Designing a minibinder against ScpB

The target is the SMC-Scp complex subunit ScpB from Bacillota: MNREEQAAAIEAILFVAGTGVELEVLAQALGITQLEISALADELIQKKDDARGLEFSRTDDLLQLRTKKKYAGYVRDALKPVARKTLSRSVLETLSIIAYKQPITRGEIEAIKGVSADYSLQTLLQRKLIQSAGRKQALGRPTLYRTTDEFLRHFGLSDLSQLPPLPEDVDLSDVLSEEESSTGETPPLQP

Our starting binder is: MSRKDRQFLRFGPEELALREALVFYQRQIAYLERYANDDDDEREIRRLERKVRRAKRALRRVKAQ

The predicted pose of the binder on its target:
């Protein structure tokens, strides 16, 4: 592999990595020595190409691709994460009730909140953070609600078990979750 | 309203708010670390890192209750 091909391979590796890569790792990948990769890295960071939007950057034994400072503003403006409206306290109250007590009806939510949940449910449905989970077998057959996969992504959860159940009536400093799994109950909640 | 229900209303929304904030801050840090090369961006990363540390401490306190 000639010097030009080595540089191209390094560029491809750093592009996919998205972060700094140890020079030792790059050397092993290319089948070259530590001295050879260090010299190549120094050459890459010193090479100036005004036609390119990227540059190599080295910090200690890490080599990285970065956008040139000249173009940072364009990248920031084009790719900055779209700010989403944060959920209001009232909507978070409704969502927390659903997350912990799902499947649950509007009436059951309102009994806990003491106020209407209409706006909060509409908001959560629009944001796809909750979904219909069938109808409860009770008078009026009210809609049941549960959280979605988007709920997990929105709050950085891998699964619902990361939300600890609240313990029964104990000192808040000693809160534990074991009571919700009592074996004396009827079968689990049904749609 | 049961005492358990009052706890949901007190701590559940706070936990979710803190988690929402953490996801947002960490996405912003990841974006800035990868795409930006401005001194202002570096100061913003440090500011966001402080917010992450504060939110994590607050989340630990909520979960310990």
């Amino acid at each position: 592999m000639n010097r030009e091909e080595q540089a191209a391979a390094i560029e491809a590796i750093l592009f996919v990595a998205g972060t700094g890569v140890e020079l030792e790792v790059l050397a092993q990948a290319l089948g070259i020595t530590q001295l050879e990769i260090s010299a190549l890295a120094d050459e890459l960071i010193q090479k100036k190409d005004d036609a390119r939007g990227l540059e190599f950057s080295r910090t200690d034994d890490l080599l990285q691709l970065r956008t040139k400072k000249k173009y940072a503003g364009y990248v920031r403006d084009a790719l900055k994460p779209v700010a989403r409206k944060t959920l209001s306290r009232s909507v978070l109250e409704t969502l927390s009730i659903i997350a912990y007590k799902q499947p649950i009806t509007r009436g059951e939510i309102e009994a806990i909140k003491g106020v209407s949940a209409d706006y909060s449910l509409q908001t959560l449905l629009q944001r796809k953070l909750i979904q219909s989970a069938g109808r409860k077998q009770a008078l009026g057959r009210p809609t049941l609600y549960r959280t979605t996969d988007e709920f997990l992504r929105h709050f950085g959860l891998s699964d619902l078990s990361q939300l600890p159940p609240l313990p029964e009536d104990v000192d808040l400093s000693d809160v534990l979750s074991e009571e919700e799994s009592s074996t004396g109950e009827t079968p689990p909640l049904q749609p | 309203m049961s005492r358990k229900d009052r706890q949901f209303l007190r701590f559940g929304p706070e936990e979710l708010a803190l988690r929402e904030a953490l996801v947002f801050y960490q996405r912003q840090i990841a974006y800035l670390e990868r795409y930006a090369n401005d001194d202002d961006d570096e100061r913003e990363i440090r500011r966001l890192e402080r917010k992450v540390r504060r939110a994590k401490r607050a989340l630990r306190r909520v979960k310990a209750q």

Every structure and binding outcome here comes from a model, and none has been measured.

We begin with binder Asp5 to Ala. Checked in silico, it looks like an upgrade. The aspartate, early in the first helix, forms a salt bridge with target Lys101. Alanine gives that up but stays against target Ile112, while the binder shifts and its Lys4 pairs with target Asp174. The new seating may repay the lost bridge. This becomes our working design.

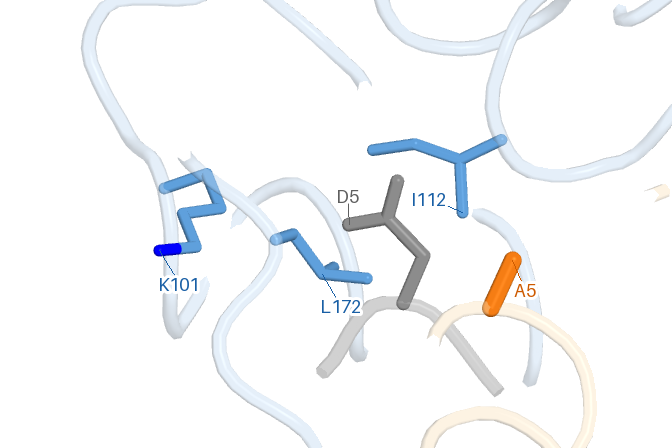
Asp5 to Ala near target Lys101, Ile112 and Leu172, with the old side chain gray, the new one orange and target residues blue. Here and below, any dashes link polar atoms that lie close in one sampled model; the text follows the consensus of the predictions, so the two can differ.

Swapped into the working design, Arg10 to Met, Ala17 to Gly and Phe24 to Trp severely impair predicted binding. None of the original side chains does more than graze the target, and the variant cannot be placed reliably, so the contacts offer no explanation. We set it aside.

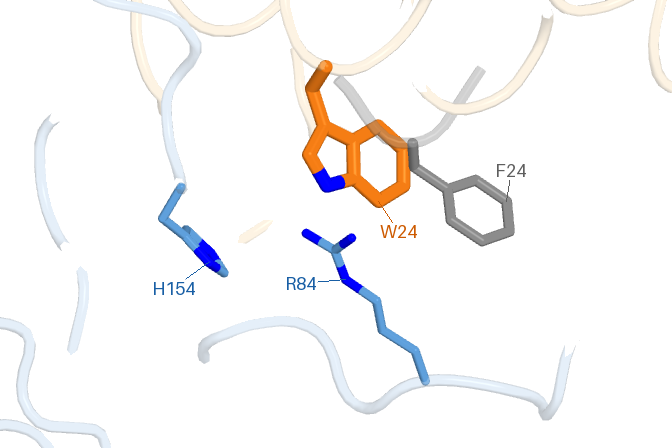
Phe24 to Trp, laid onto the earlier pose, beside target Arg84 and His154.

After Gln7 to Arg, Pro13 to Arg and Glu15 to Trp, the binder is expected to gain affinity. Arg7 turns a glancing contact with target Asp169 into a salt bridge. Arg13 covers much the same patch as the proline and pairs with target Glu93, despite the positive Arg89 nearby. Trp15 trades a hydrogen bond to target Tyr100 for hydrophobic packing against Leu157 and Leu163. Any of these could help, and we keep all three.

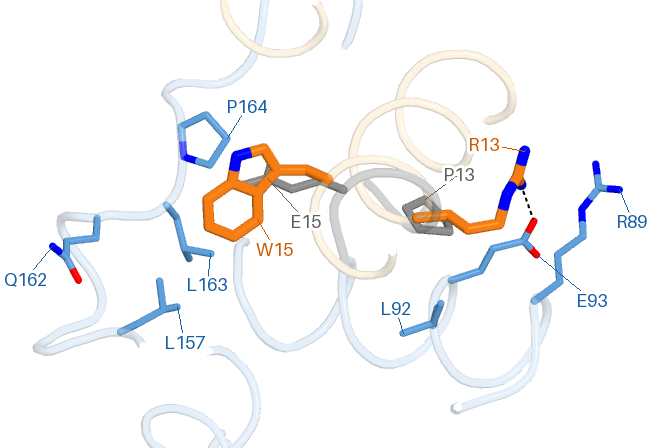
Pro13 to Arg and Glu15 to Trp, with target Arg89, Glu93, Leu157, Leu163 and Pro164.

If we made Gly12 to Lys, Tyr35 to Asn and Asn37 to Gln, modelled binding would be badly compromised. Lys12 reaches target Tyr100 and Pro164, Asn35 gains hydrogen bonds to target Thr67 and Ala72, and Gln37 stays peripheral. But the binder moves, its Arg7 loses the salt bridge, and its Phe8 leaves target Ser96 and Ile97. Perhaps a long side chain cannot replace the glycine without displacing the helix.

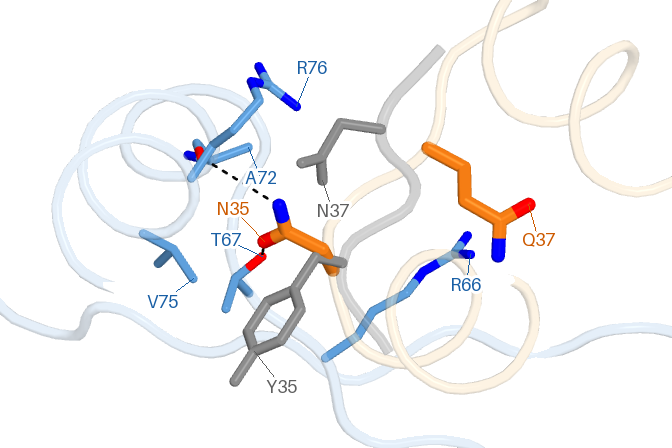
Tyr35 to Asn and Asn37 to Gln near target Arg66, Thr67 and Ala72, with the old binder laid onto the new pose.

Next we check Phe8 to Ile, Glu20 to Trp and Tyr31 to Phe, and the prediction is a downgrade. Ile8 keeps target Leu166, Val170 and Leu172 but no longer spans across to Ser96, Ile97 and Tyr100. Trp20 forfeits the glutamate's hydrogen bonds to target His154 and the Leu87 backbone. Phe31, lacking a hydroxyl, loses its bond to the backbone of target Lys80. Each loss could contribute.

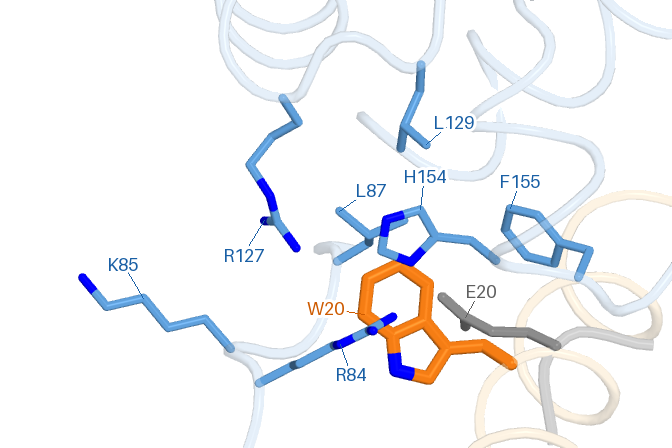
Glu20 to Trp among target Arg84, Leu87, His154 and Phe155.

Put into the working design, Phe8 to Asn, Ala21 to Trp and Tyr31 to Ala leave predicted binding about the same. Asn8 sheds most of the ring's packing but hydrogen bonds to the backbone of target Glu168. Trp21 finds target Thr86, while Ala31 lets go of target Leu79 through Pro81. Gains may be offsetting losses, and we carry nothing forward.

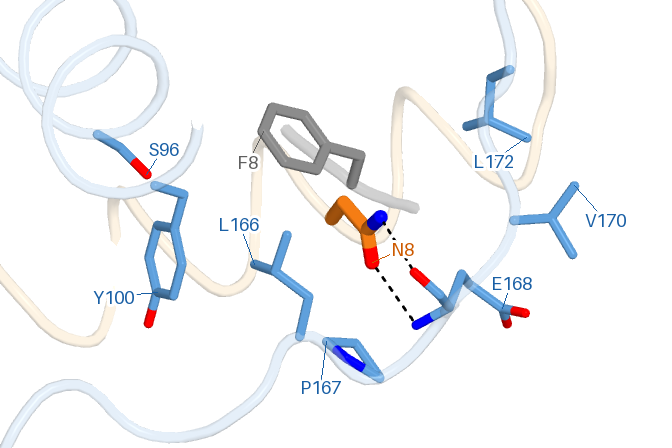
Phe8 to Asn, with target Tyr100, Leu166 and Glu168.

After Lys4 to Ser, Arg27 to Asp and Gln28 to Asp, the binder shows a computed gain in affinity. Where the lysine only brushes a target loop, the short serine hydrogen bonds to its backbone at Asp169 and Asp171. Position 27 loses a bond to the backbone of target Arg153, but Asp28 forms a salt bridge with target Arg84, which plausibly prefers acidic neighbours. All three swaps join the working design.

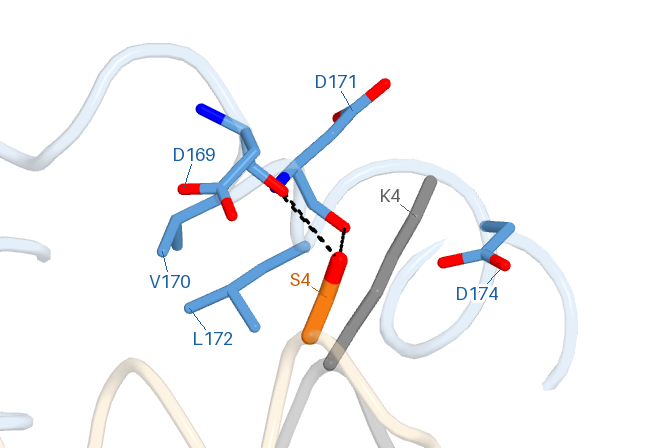
Lys4 to Ser beside target Asp169, Val170 and Asp171.

If Ala5 to Gly, Arg7 to Lys and Leu16 to Lys were made, we would expect binding to suffer greatly. The model finds no dependable placement, so we reason from the old contacts. Leu16 nestles against target Leu95, Phe151 and Phe155, where burying a charge should be costly. Glycine may also loosen the helix, and lysine may not reproduce the contacts of Arg7.

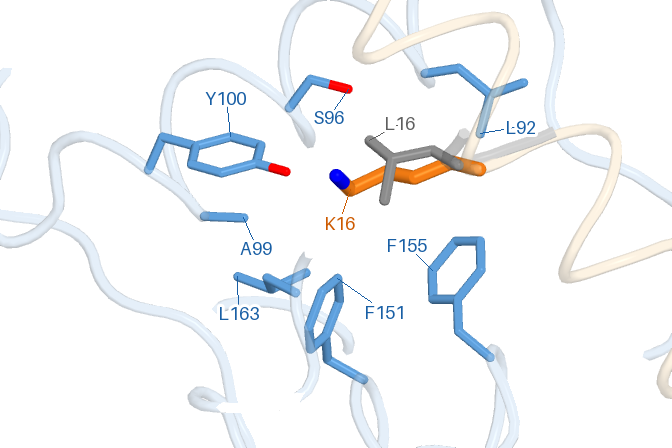
Leu16 to Lys, with target Ser96, Phe151 and Phe155.

Run through the model, Phe11 to Tyr, Tyr35 to Arg and Ala36 to Leu look like a large downgrade. Tyr11 keeps the ring's packing and adds a hydrogen bond to the backbone of target Pro165, and Leu36 hardly reaches the target. Arg35, however, abandons target Leu79 and sits near the target's Arg76. Charge repulsion is a reasonable suspect, though this design doesn't isolate it.

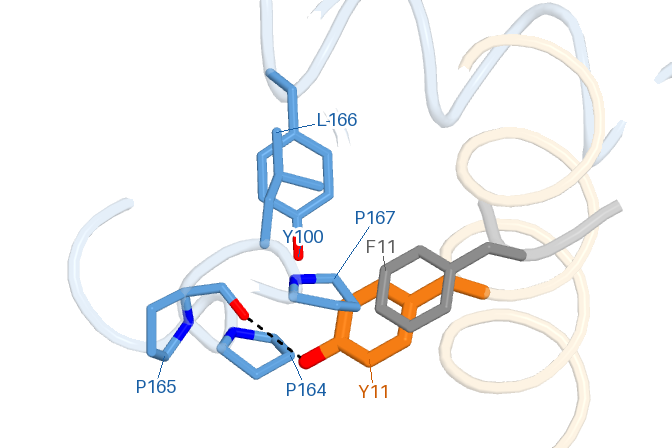
Phe11 to Tyr against target Pro164, Pro165, Leu166 and Pro167.

Swapped in together, Arg13 to Phe, Trp15 to Phe and Arg34 to Glu make little difference to computed binding. Phe13 loses the salt bridge to target Glu93 but also removes a positive charge beside Arg89, and these effects may cancel. Phe15 still covers target Leu163 and Pro164, and position 34 has almost no contact to lose. The working design stays as it is.

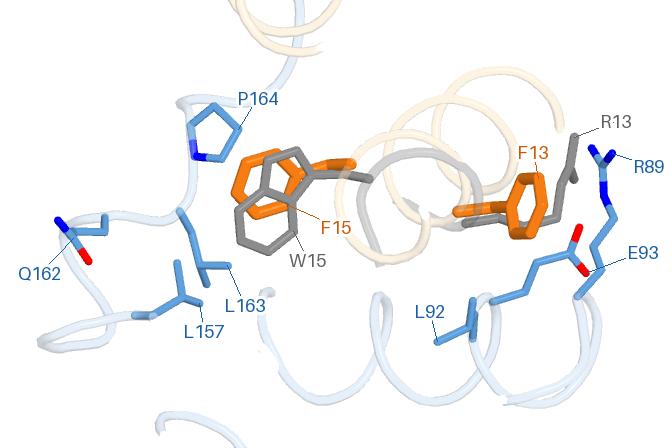
Arg13 to Phe and Trp15 to Phe, with target Arg89, Glu93, Leu163 and Pro164.

After Phe11 to Met, Glu20 to Asp and Asp27 to Glu, the binder is predicted to lose affinity. Met11 touches target Tyr100 but leaves Pro164 and Leu166. The shorter Asp20 still bonds to target His154 but no longer reaches the Leu87 backbone. Both new acids pair with target Arg84, which apparently does not make up the difference.

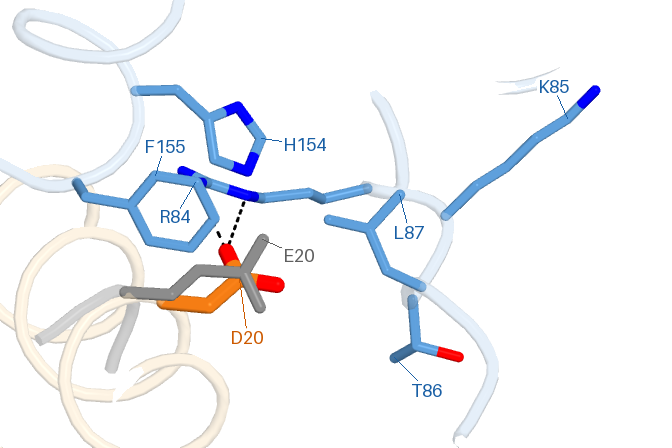
Glu20 to Asp near target Arg84, Leu87 and His154.

Were we to make Phe8 to Val, Phe24 to Met and Asp28 to Val, modelled binding would be much weaker. Val8, like isoleucine, falls short of target Ser96, Ile97 and Tyr100. Met24 gives up the ring's hold on target Arg84, Thr86 and His154, and Val28 cannot form the salt bridge. Binder Ser4 loses its hydrogen bonds too, so the damage seems spread along the helix.

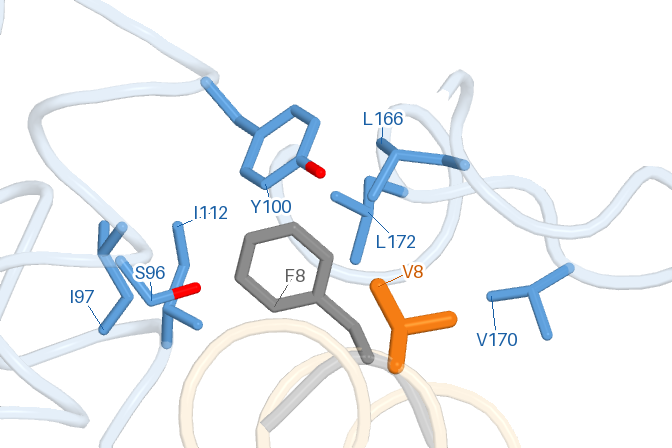
Phe8 to Val among target Ile97, Tyr100, Leu166 and Leu172.

Checked alone in silico, Phe8 to Gln looks like a downgrade. Glutamine bonds to the backbone of target Pro167 but retains only Leu166 of the ring's packing partners. The binder shifts, and its Ser4 comes off the target loop. The ring probably helps seat this end of the helix, although the earlier asparagine design suggests its loss can be absorbed in another setting.

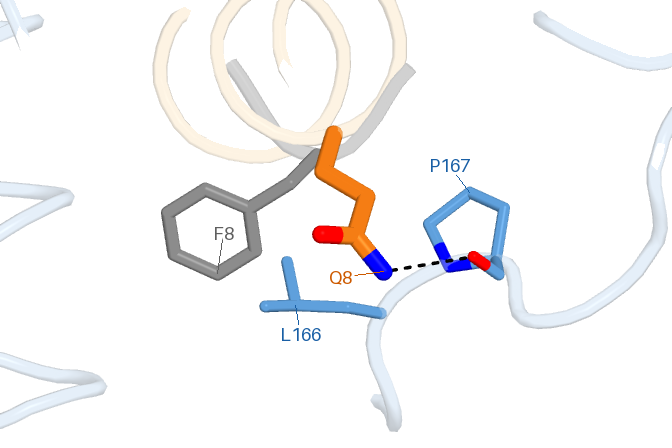
Phe8 to Gln near target Leu166 and Pro167, with the old binder laid onto the new pose.

Introduced into the working design, Gly12 to Glu, Trp15 to Ile and Phe24 to Tyr sharply impair predicted binding. Glu12 hydrogen bonds to target Tyr100, and Tyr24 to the backbone of target Lys85. Yet Ile15 loses target Leu157 and Leu163, and binder Ser4 parts from target Asp171. Crowding at position 12 may be involved, as may the missing ring at 15.

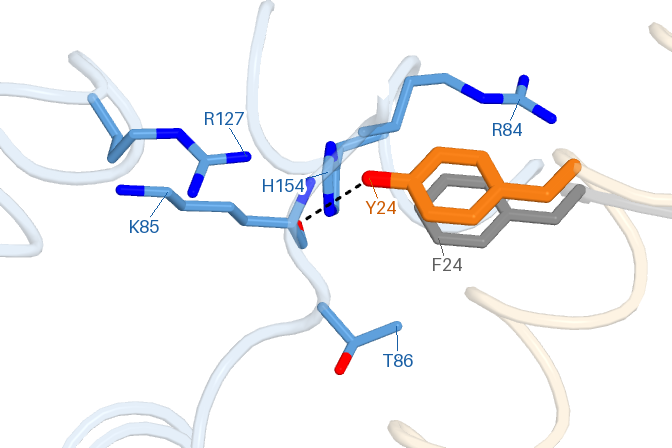
Phe24 to Tyr, with target Arg84, Lys85, Thr86 and His154.

If Ser4 to Tyr, Arg34 to Leu and Tyr35 to Trp were made, the model expects binding to be compromised. Tyr4 rests on target Asp169 without the serine's hydrogen bonds. Leu34 makes no lasting contact, and Trp35 meets target Leu79 as the tyrosine does. The lost bonds are a likely cause, though the swaps are not tested separately.

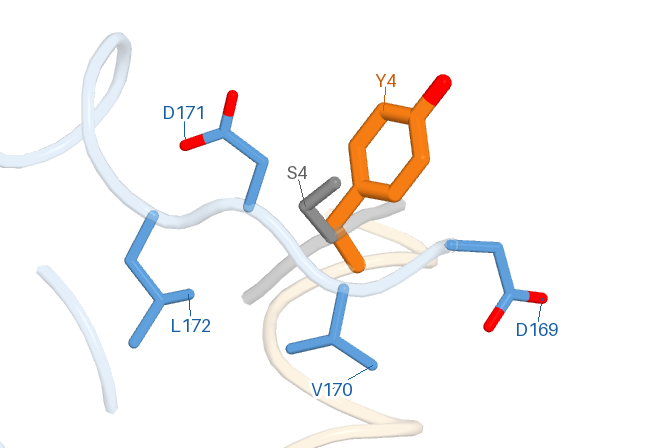
Ser4 to Tyr beside target Asp169, Val170 and Asp171.

The best design overall, predicted to bind far better than the start, carries Ser4, Ala5, Arg7, Arg13, Trp15, Asp27 and Asp28: MSRSARRFLRFGREWLALREALVFYQDDIAYLERYANDDDDEREIRRLERKVRRAKRALRRVKAQ

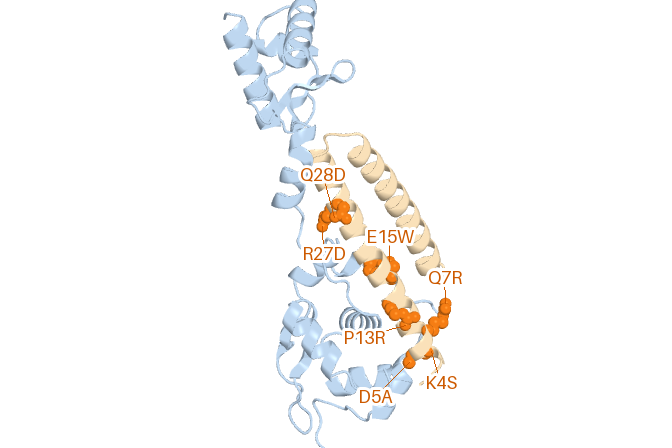
The whole final complex, with the target pale blue, the binder pale orange and side chains that differ from the start as orange spheres.

So what does ScpB want? The predictions favor an interface carried mainly by the binder's first helix, with a hydrophobic centre. Binder Phe8 spans from target Ile97 and Tyr100 to Leu166 and Leu172. Binder Phe11 and an aromatic residue at 15 lie around target Pro164, and binder Leu16 sits against target Phe151 and Phe155.

Around that centre, they favor alanine over aspartate at 5, and polar side chains of suitable reach: serine at 4 and glutamate at 20 for the target's backbone, arginine at 7 for target Asp169, and aspartate at 28 for target Arg84. Position 13 appears to accept either arginine or phenylalanine.

They disfavor designs with a long charged residue replacing Gly12, lysine at 16, or arginine at 35 near target Arg76, and usually those lacking the ring at 8. Most of these preferences are inferred from grouped swaps, but one pattern recurs: a new hydrogen bond or salt bridge often fails to improve predicted binding when established contacts are lost along the way.